Target: addiction module antitoxin from Chlorobiaceae.

Target sequence: MKVQWSRSARKRLEEIEAYISLDRPETARKLIRSLITKTALKLSQYPQIGRAGRLAGTRELVYRDAPFLVVYTVRNDTITVLTVFHTSQQFPQSSSSDL

Starting nanobody (VHH), numbered sequentially along the chain: QVQLVESGGGLVQPGGSLRLSCAASGFTLGPNTTYDMGWFRQAPGQGLEAVAAISGGFGSTYYADSVKGRFTISRDNSKNTLYLQMNSLRAEDTAVYYCAAIIYEFYEFIIVRIYWGQGTLVTVSS

In silico complex, binder last:
């Protein structure tokens, strides 16, 4: 089973890492690796676990304990993560209270 | 190419011990960040549960709460082998135990490959 992160998805991960790294760069890298690993394990076990996505042919995995939504497709034995959204497009802005 | 072969399962009484082995081929265990390894288990009628993991880099370990203090994950890089020492076994530890290797490729995009062994049955029964 192969899980791959598209260029767009990798870019979103880099943006998330950069945001967290403002305060804790080592924690940010570990969190991103954890997100990659958890997503790969969950989707390799249960490729259809995500709900039907807003885009035709996609599925959406929502994490209960984190404000992230992973958009992916399943084709043959390959799972492709297309992008990652924050479940709110609006972080609590101007404050340090989130992520 | 990557292959994982588990061994060491069997029938054991409550309170007993077993050591599981996972022989890896197709990649080399060593101190690097391109892989993680772990043990997972599945009891009849249950989902797959992560039991223990060890990172490829500095060998950081993870244990499920249900096994902390009883199970120990380790690796022997010279034998290319992962181990799970299981002590103080309980009936609820009965499951098929799977070795897993998670291999990362960091190119223009990120590729994660997950390899599983065939599993080894552990039965804890009086």
């Amino acid at each position: 089973m192969k899980v791959q992160w598209s260029r767009s998805a990798r870019k979103r991960l880099e943006e998330i890492e950069a945001y967290i790294s403002l305060d804790r760069p080592e924690t940010a890298r570990k969190l991103i690796r954890s997100l990659i690993t958890k997503t790969a394990l969950k989707l390799s076990q249960y490729p259809q676990i995500g709900r039907a996505g807003r885009l035709a042919g996609t599925r959406e995995l929502v994490y209960r304990d984190a404000p992230f939504l992973v958009v992916y497709t399943v084709r043959n034995d390959t799972i492709t993560v297309l992008t990652v959204f924050h479940t709110s497009q609006q972080f609590p802005q101007s404050s340090s209270s989130d992520l | 190419q990557v292959q994982l072969v588990e061994s060491g399962g069997g029938l054991v009484q409550p309170g007993g011990s077993l050591r599981l082995s996972c022989a890896a081929s197709g990649f080399t265990l060593g101190p690097n960040t391109t892989y993680d390894m772990g043990w997972f288990r599945q009891a009849p009628g249950q989902g797959l549960e992560a039991v223990a993991a060890i990172s490829g880099g500095f060998g950081s370990t993870y244990y499920a709460d249900s096994v902390k203090g009883r199970f120990t994950i380790s690796r022997d890089n010279s034998k290319n082998t992962l181990y799970l020492q299981m002590n103080s076994l309980r009936a609820e530890d009965t499951a098929v135990y799977y070795c897993a290797a998670i291999i990362y490729e960091f190119y223009e995009f990120i590729i994660v490959r997950i390899y599983w062994g065939q599993g080894t049955l552990v039965t804890v029964s009086s």

All structures and binding outcomes here were computed rather than measured.

## Trial 1: position 108

Glu108→Tyr, in the binder's CDR3, reduced predicted binding, and the starting design remained the incumbent. The glutamate had formed a salt bridge with target Arg7, whereas tyrosine only grazed target Arg7 and Arg10. Losing the charge pair was a likely cause, although binder Thr33 also lost its backbone hydrogen bond to target Arg33, and binder Arg113 its packing against target Lys2.

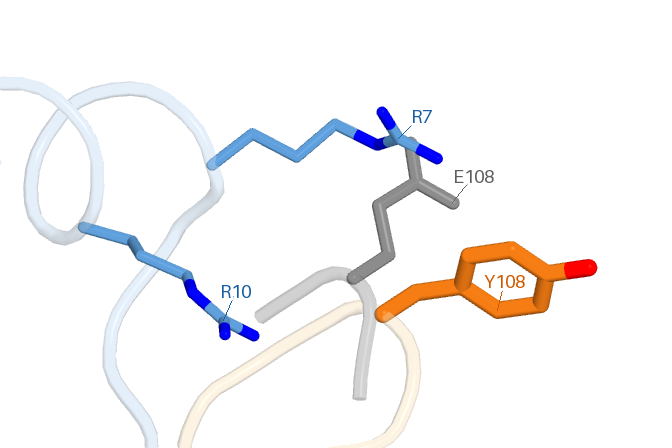
Glu108→Tyr, with the old side chain in gray, the new one in orange, and target Arg7 and Arg10 in blue. In every panel, a dashed line is a polar contact in that particular model; the description keeps to bonds found in a majority of the models.

## Trial 2: positions 104 and 107

Tyr104→Arg + Tyr107→Leu scored below the incumbent. Binder Tyr104 had rested against target Arg33 and hydrogen-bonded to target Thr37, while Tyr107 made a backbone hydrogen bond to target Arg10. The variant could not be placed reliably. An arginine beside target Arg33 may have been repelled, but the two mutations were not separated.

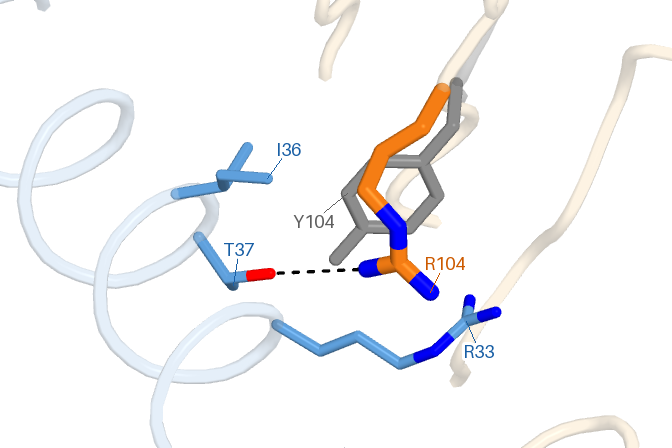
Tyr104→Arg with target Arg33, Ile36 and Thr37.

## Trial 3: positions 107 and 112

Tyr107→Asn + Val112→Leu was predicted to bind worse and was dropped. The backbone hydrogen bonds to target Arg10 and Val3 survived, and leucine reached target Ile36 as well as Ala40. Elsewhere, binder Ile114 traded target Leu41 for Val3 and Ser44, and binder Trp116 met target Gln45, while binder Thr33 and Tyr104 lost contacts with target Arg33. This suggested that the larger side chain had shifted the binder along the helix.

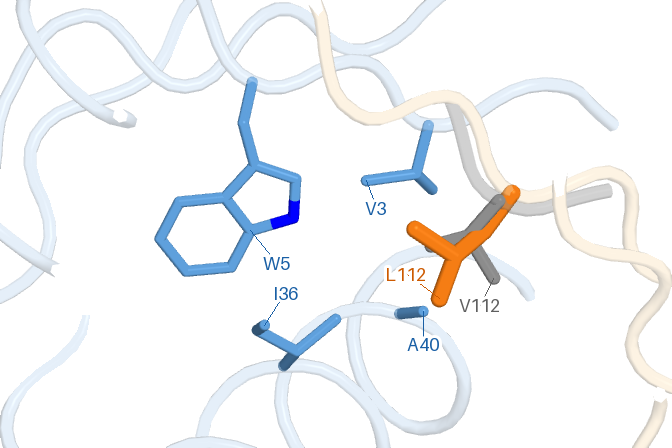
Val112→Leu with target Val3, Trp5, Ile36 and Ala40.

## Trial 4: positions 104 and 110

With Tyr104→Ile + Ile110→Val, predicted binding fell far below the incumbent's. Binder Ile110 had paired its backbone with target Trp5 and tucked its side chain among target Trp5, Arg10 and Ile36. Valine shortened that side chain, and isoleucine at 104 had no hydroxyl to offer target Thr37. No dependable structure emerged, and either change could have contributed.

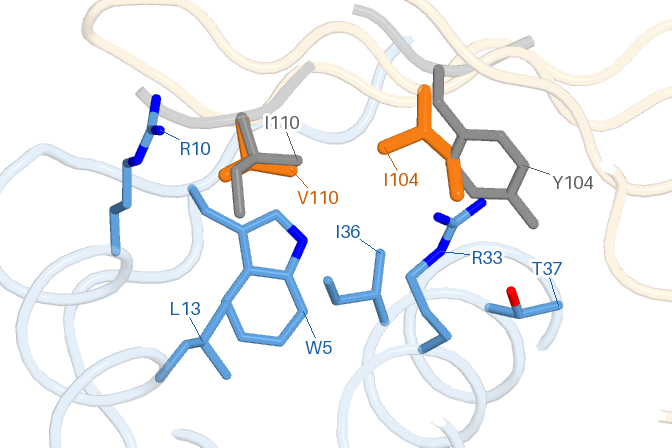
Tyr104→Ile + Ile110→Val with target Trp5, Arg10, Arg33, Ile36 and Thr37.

## Trial 5: position 109

Phe109→Val improved predicted binding, and the variant became the incumbent. Phenylalanine had lain against target Ser6; valine kept that contact and added target Gln4. Because β-branched residues favor an extended backbone, valine may also have suited this stretch of CDR3, which paired with the target's N-terminal strand.

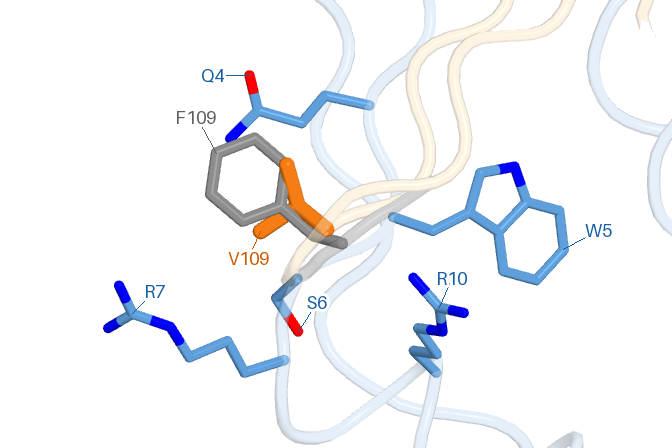
Phe109→Val with target Gln4, Trp5, Ser6, Arg7 and Arg10.

## Trial 6: positions 106 and 110

Phe106→Thr + Ile110→Phe scored far below the new incumbent. Binder Phe106 had only brushed target Arg10 and Arg33, while Ile110 sat against target Trp5 and Arg10. Crowding by a rigid ring at 110 was a plausible cause, but the variant's placement was too uncertain to show it.

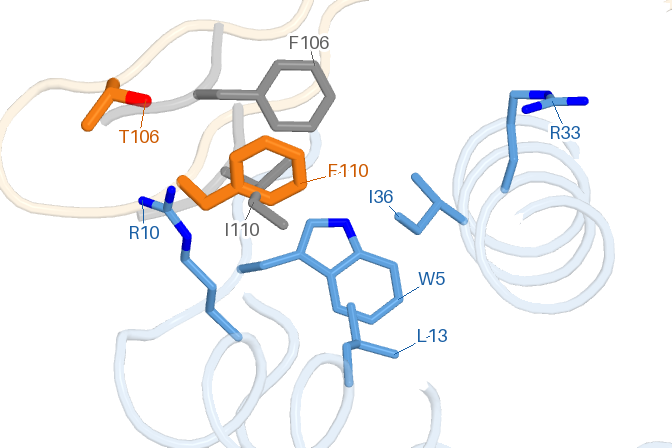
Phe106→Thr + Ile110→Phe with target Trp5, Arg10, Leu13, Arg33 and Ile36.

## Trial 7: position 110

Ile110→Val alone greatly reduced predicted binding and was not kept. Isoleucine had provided packing against target Trp5 and Arg10 beside its backbone bond to Trp5. With a side chain just one carbon smaller, no reliable binding mode remained. The site appeared to need isoleucine's full reach, and this mutation could have sufficed to explain trial 4.

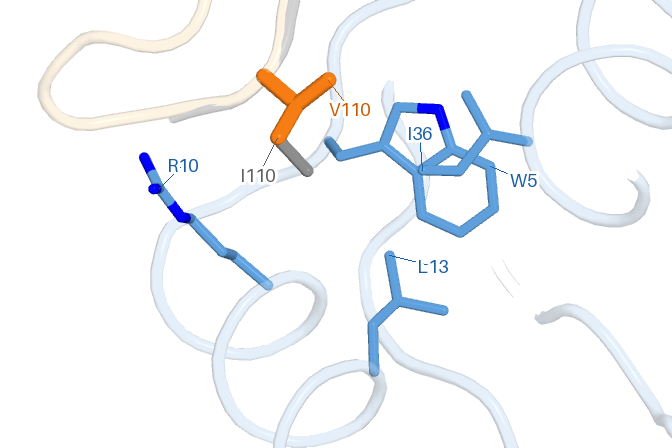
Ile110→Val with target Trp5, Arg10, Leu13 and Ile36.

## Trial 8: positions 108 and 110

Glu108→Tyr + Ile110→Leu was predicted to destabilize the complex, so the incumbent stood. Tyrosine touched target Arg7 but could not replace the salt bridge. Leucine preserved the backbone bond and packing with target Trp5, while exchanging target Arg10 for Ile36. Since Glu108→Tyr had already been unfavorable alone, leucine's share of the loss was unclear.

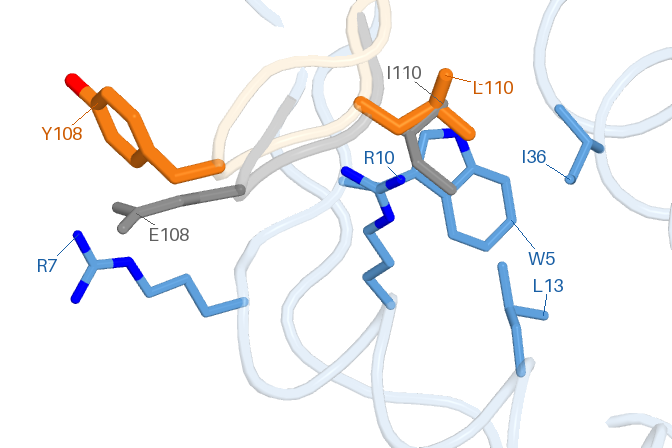
Glu108→Tyr + Ile110→Leu with target Trp5, Arg7, Arg10, Leu13 and Ile36.

## Trial 9: positions 107 and 110

The Tyr107→Arg + Ile110→Phe variant was predicted to bind far worse than the incumbent. The original residues had made backbone hydrogen bonds to target Arg10 and Trp5, respectively; their replacements could not be located with confidence. Repulsion from target Arg10 was possible, but the mutation shared with trial 6 pointed toward a poor fit for phenylalanine at 110.

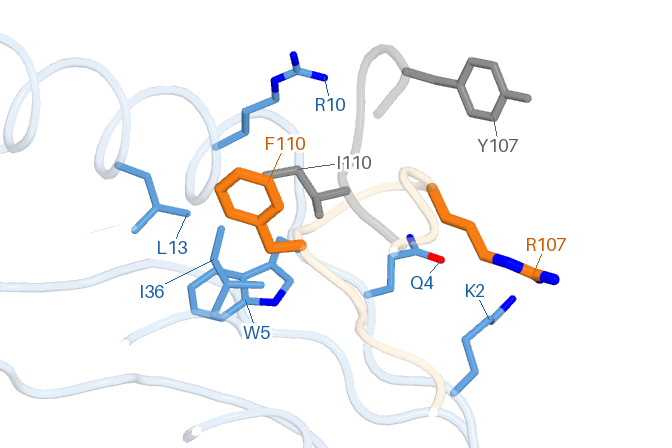
Tyr107→Arg + Ile110→Phe laid onto the incumbent's pose, with target Lys2, Gln4, Trp5, Arg10, Leu13 and Ile36.

## Trial 10: positions 111 and 114

Ile111→Ala + Ile114→Trp sharply reduced predicted binding and was discarded. Binder Ile111 had leaned on target Lys2, and Ile114 on target Ala40 and Leu41. Alanine may have given up useful packing, and tryptophan may have been too bulky against the helix. Without a trustworthy structure, neither explanation could be checked.

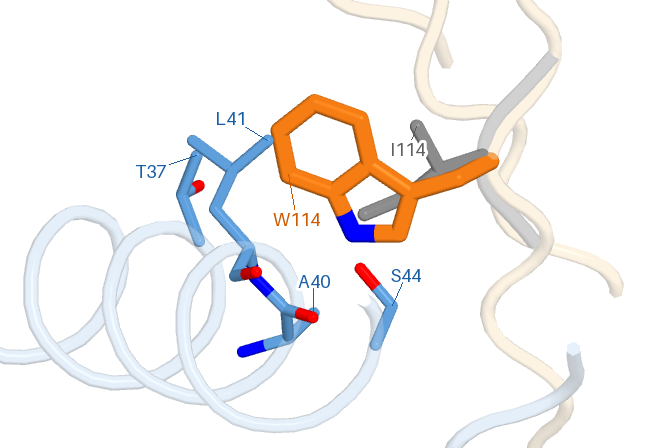
Ile114→Trp laid onto the incumbent's pose, with target Thr37, Ala40, Leu41 and Ser44.

## Trial 11: positions 108 and 114

Glu108→Asp + Ile114→Val was predicted to stabilize the complex, and both mutations joined Val109 in the incumbent. Aspartate retained the packing and salt bridge with target Arg7. Valine stayed on target Ala40, exchanged Leu41 for Ser44, and formed a backbone hydrogen bond with the backbone of target Met1. Binder Trp116 gained contact with target Gln45, while binder Tyr35 lost a backbone bond to target Arg33. The smaller residue at 114 may have let the strand pairing extend, though neither mutation was tested alone.

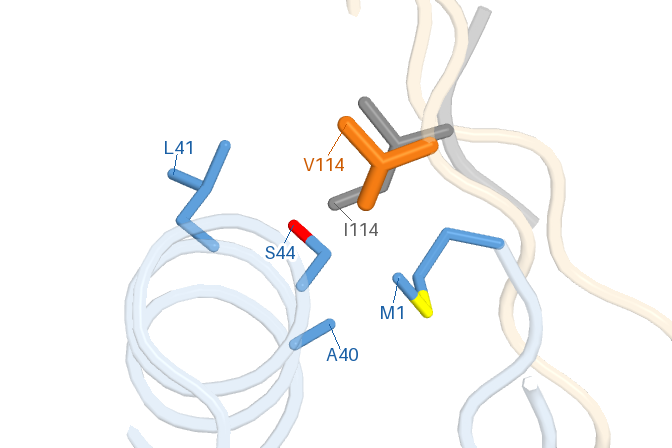
Ile114→Val with target Met1, Ala40, Leu41 and Ser44.

## Trial 12: positions 107 and 111

Tyr107→Phe + Ile111→Met scored below the updated incumbent. Phenylalanine kept the backbone bond to target Arg10, and methionine touched target Gln4 in addition to Lys2. These contacts did not explain the decline.

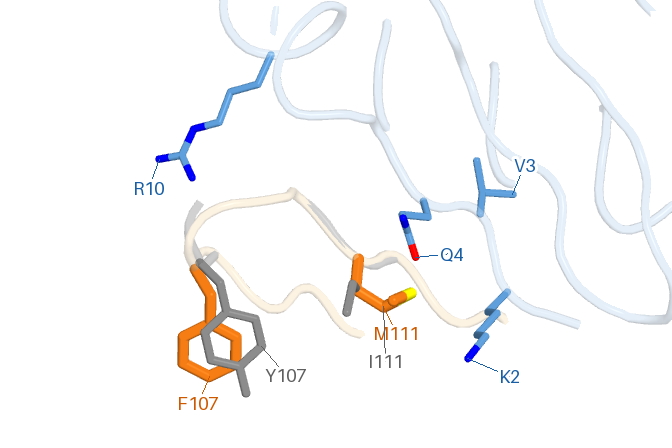
Tyr107→Phe + Ile111→Met with target Lys2, Val3, Gln4 and Arg10.

## Trial 13: position 112

Val112→Ile was predicted to bind much worse, and valine was retained. Isoleucine preserved the backbone pairing with target Val3 and the contact with Ala40, and also reached target Ile36. However, binder Thr33 lost its backbone bond to target Arg33, as it had with leucine in trial 3. Extra bulk between the target's strand and helix seemed to disturb the fit elsewhere, even as it added local contact.

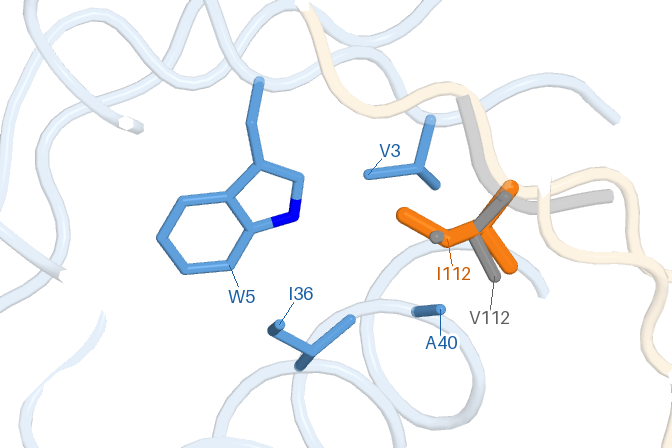
Val112→Ile with target Val3, Trp5, Ile36 and Ala40.

## Trial 14: positions 113 and 114

Arg113→Phe + Val114→Ser scored far below the incumbent. Binder Arg113 had packed against target Lys2 despite their like charges, and Val114 had covered target Ala40 and Ser44 while bonding to Met1. Any relief of repulsion may have been outweighed by serine's polarity and weaker strand preference. The variant had no dependable placement, however, and phenylalanine could also have been responsible.

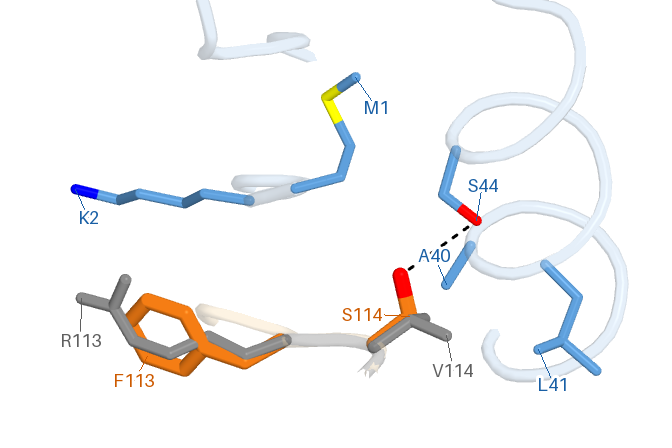
Arg113→Phe + Val114→Ser with target Met1, Lys2, Ala40, Leu41 and Ser44.

## Trial 15: positions 58 and 107

Phe58→Thr + Tyr107→Gly scored above the incumbent and replaced it. Binder position 58, in CDR2, had no persistent contact with the target before or after. Glycine kept the hydrogen bond to target Arg10, which required only the backbone. It may have eased the CDR3 turn, but the contacts did not account for the gain or show which mutation supplied it.

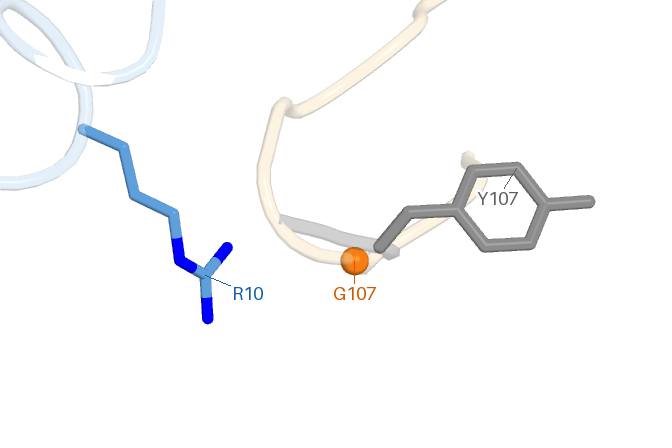
Tyr107→Gly with target Arg10.

## Trial 16: positions 107 and 110

Gly107→Asp + Ile110→Thr was predicted to destabilize the complex severely and was not adopted. No reliable structure showed whether the backbone bonds to target Arg10 and Trp5 survived. Threonine resembles valine in size and is more polar, so trial 7 made lost packing at 110 a likely cause. Giving up glycine's flexibility may have added to it.

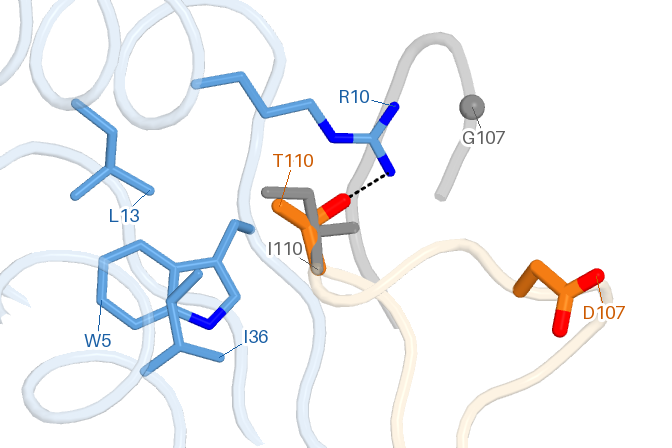
Gly107→Asp + Ile110→Thr with target Trp5, Arg10, Leu13 and Ile36.

## Trial 17: positions 110 and 111

Ile110→Leu + Ile111→Phe greatly reduced predicted binding, leaving the incumbent in place. Leucine maintained the interactions with target Trp5 and Arg10 and added Ile36, while phenylalanine touched target Gln4 as well as Lys2. Binder Val109 lost its contact with target Ser6. That hinted at a distorted strand but hardly explained so large a drop.

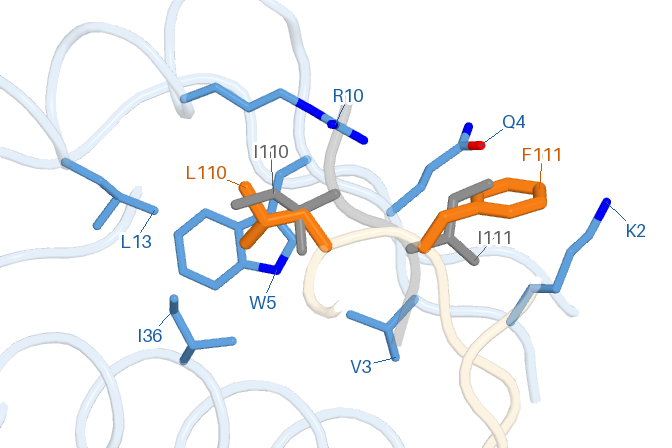
Ile110→Leu + Ile111→Phe with target Lys2, Gln4, Trp5, Arg10 and Ile36.

## The resulting design

The best design was the incumbent from trial 15, carrying Phe58→Thr + Tyr107→Gly + Glu108→Asp + Phe109→Val + Ile114→Val. It scored far above the start, and its interface was predicted with confidence.

Final sequence: QVQLVESGGGLVQPGGSLRLSCAASGFTLGPNTTYDMGWFRQAPGQGLEAVAAISGGTGSTYYADSVKGRFTISRDNSKNTLYLQMNSLRAEDTAVYYCAAIIYEFGDVIIVRVYWGQGTLVTVSS

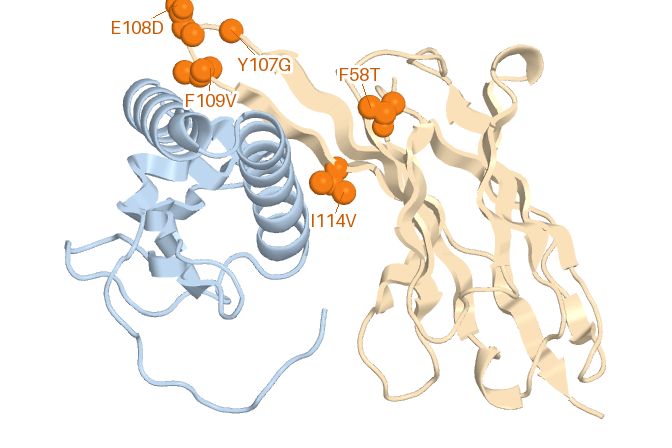
The whole final complex, with the target in pale blue, the binder in pale orange and side chains that differ from the start as orange spheres.

## What the target wanted from a binder

The predictions favored a CDR3 strand paired with the target's N-terminal strand, with binder positions 110 and 112 bonded through the backbone to target Trp5 and Val3. Side-chain size mattered greatly at both: isoleucine suited 110 and valine suited 112. Valine was also favored at 109 and, alongside Asp108, at 114. An acidic residue at 108 was preferred to tyrosine, although neither its salt bridge to target Arg7 nor the bond from Val114 to target Met1 appeared in the final interface. Position 107 bonded through its backbone, and glycine was favored there together with Thr58.

Along the target's helix, the best design kept binder Asp36 and the backbones of Thr33 and Tyr35 on target Arg33, with binder Tyr104 hydrogen-bonded to target Thr37. Hydrophobic binder residues Phe40, Ile102 and Val114 covered target Leu41, and Trp116 met target Gln45. Binder Tyr104, Ile111 and Arg113 were changed only in unfavorable pairs, so the case for keeping each was less direct.

The predictions argued most clearly against shortening Ile110 or enlarging Val112. Paired mutations also cautioned against aromatic or polar residues at 110 and 114. Overall, they favored closely fitted aliphatic side chains along the strand over larger ones that merely touched more of the target.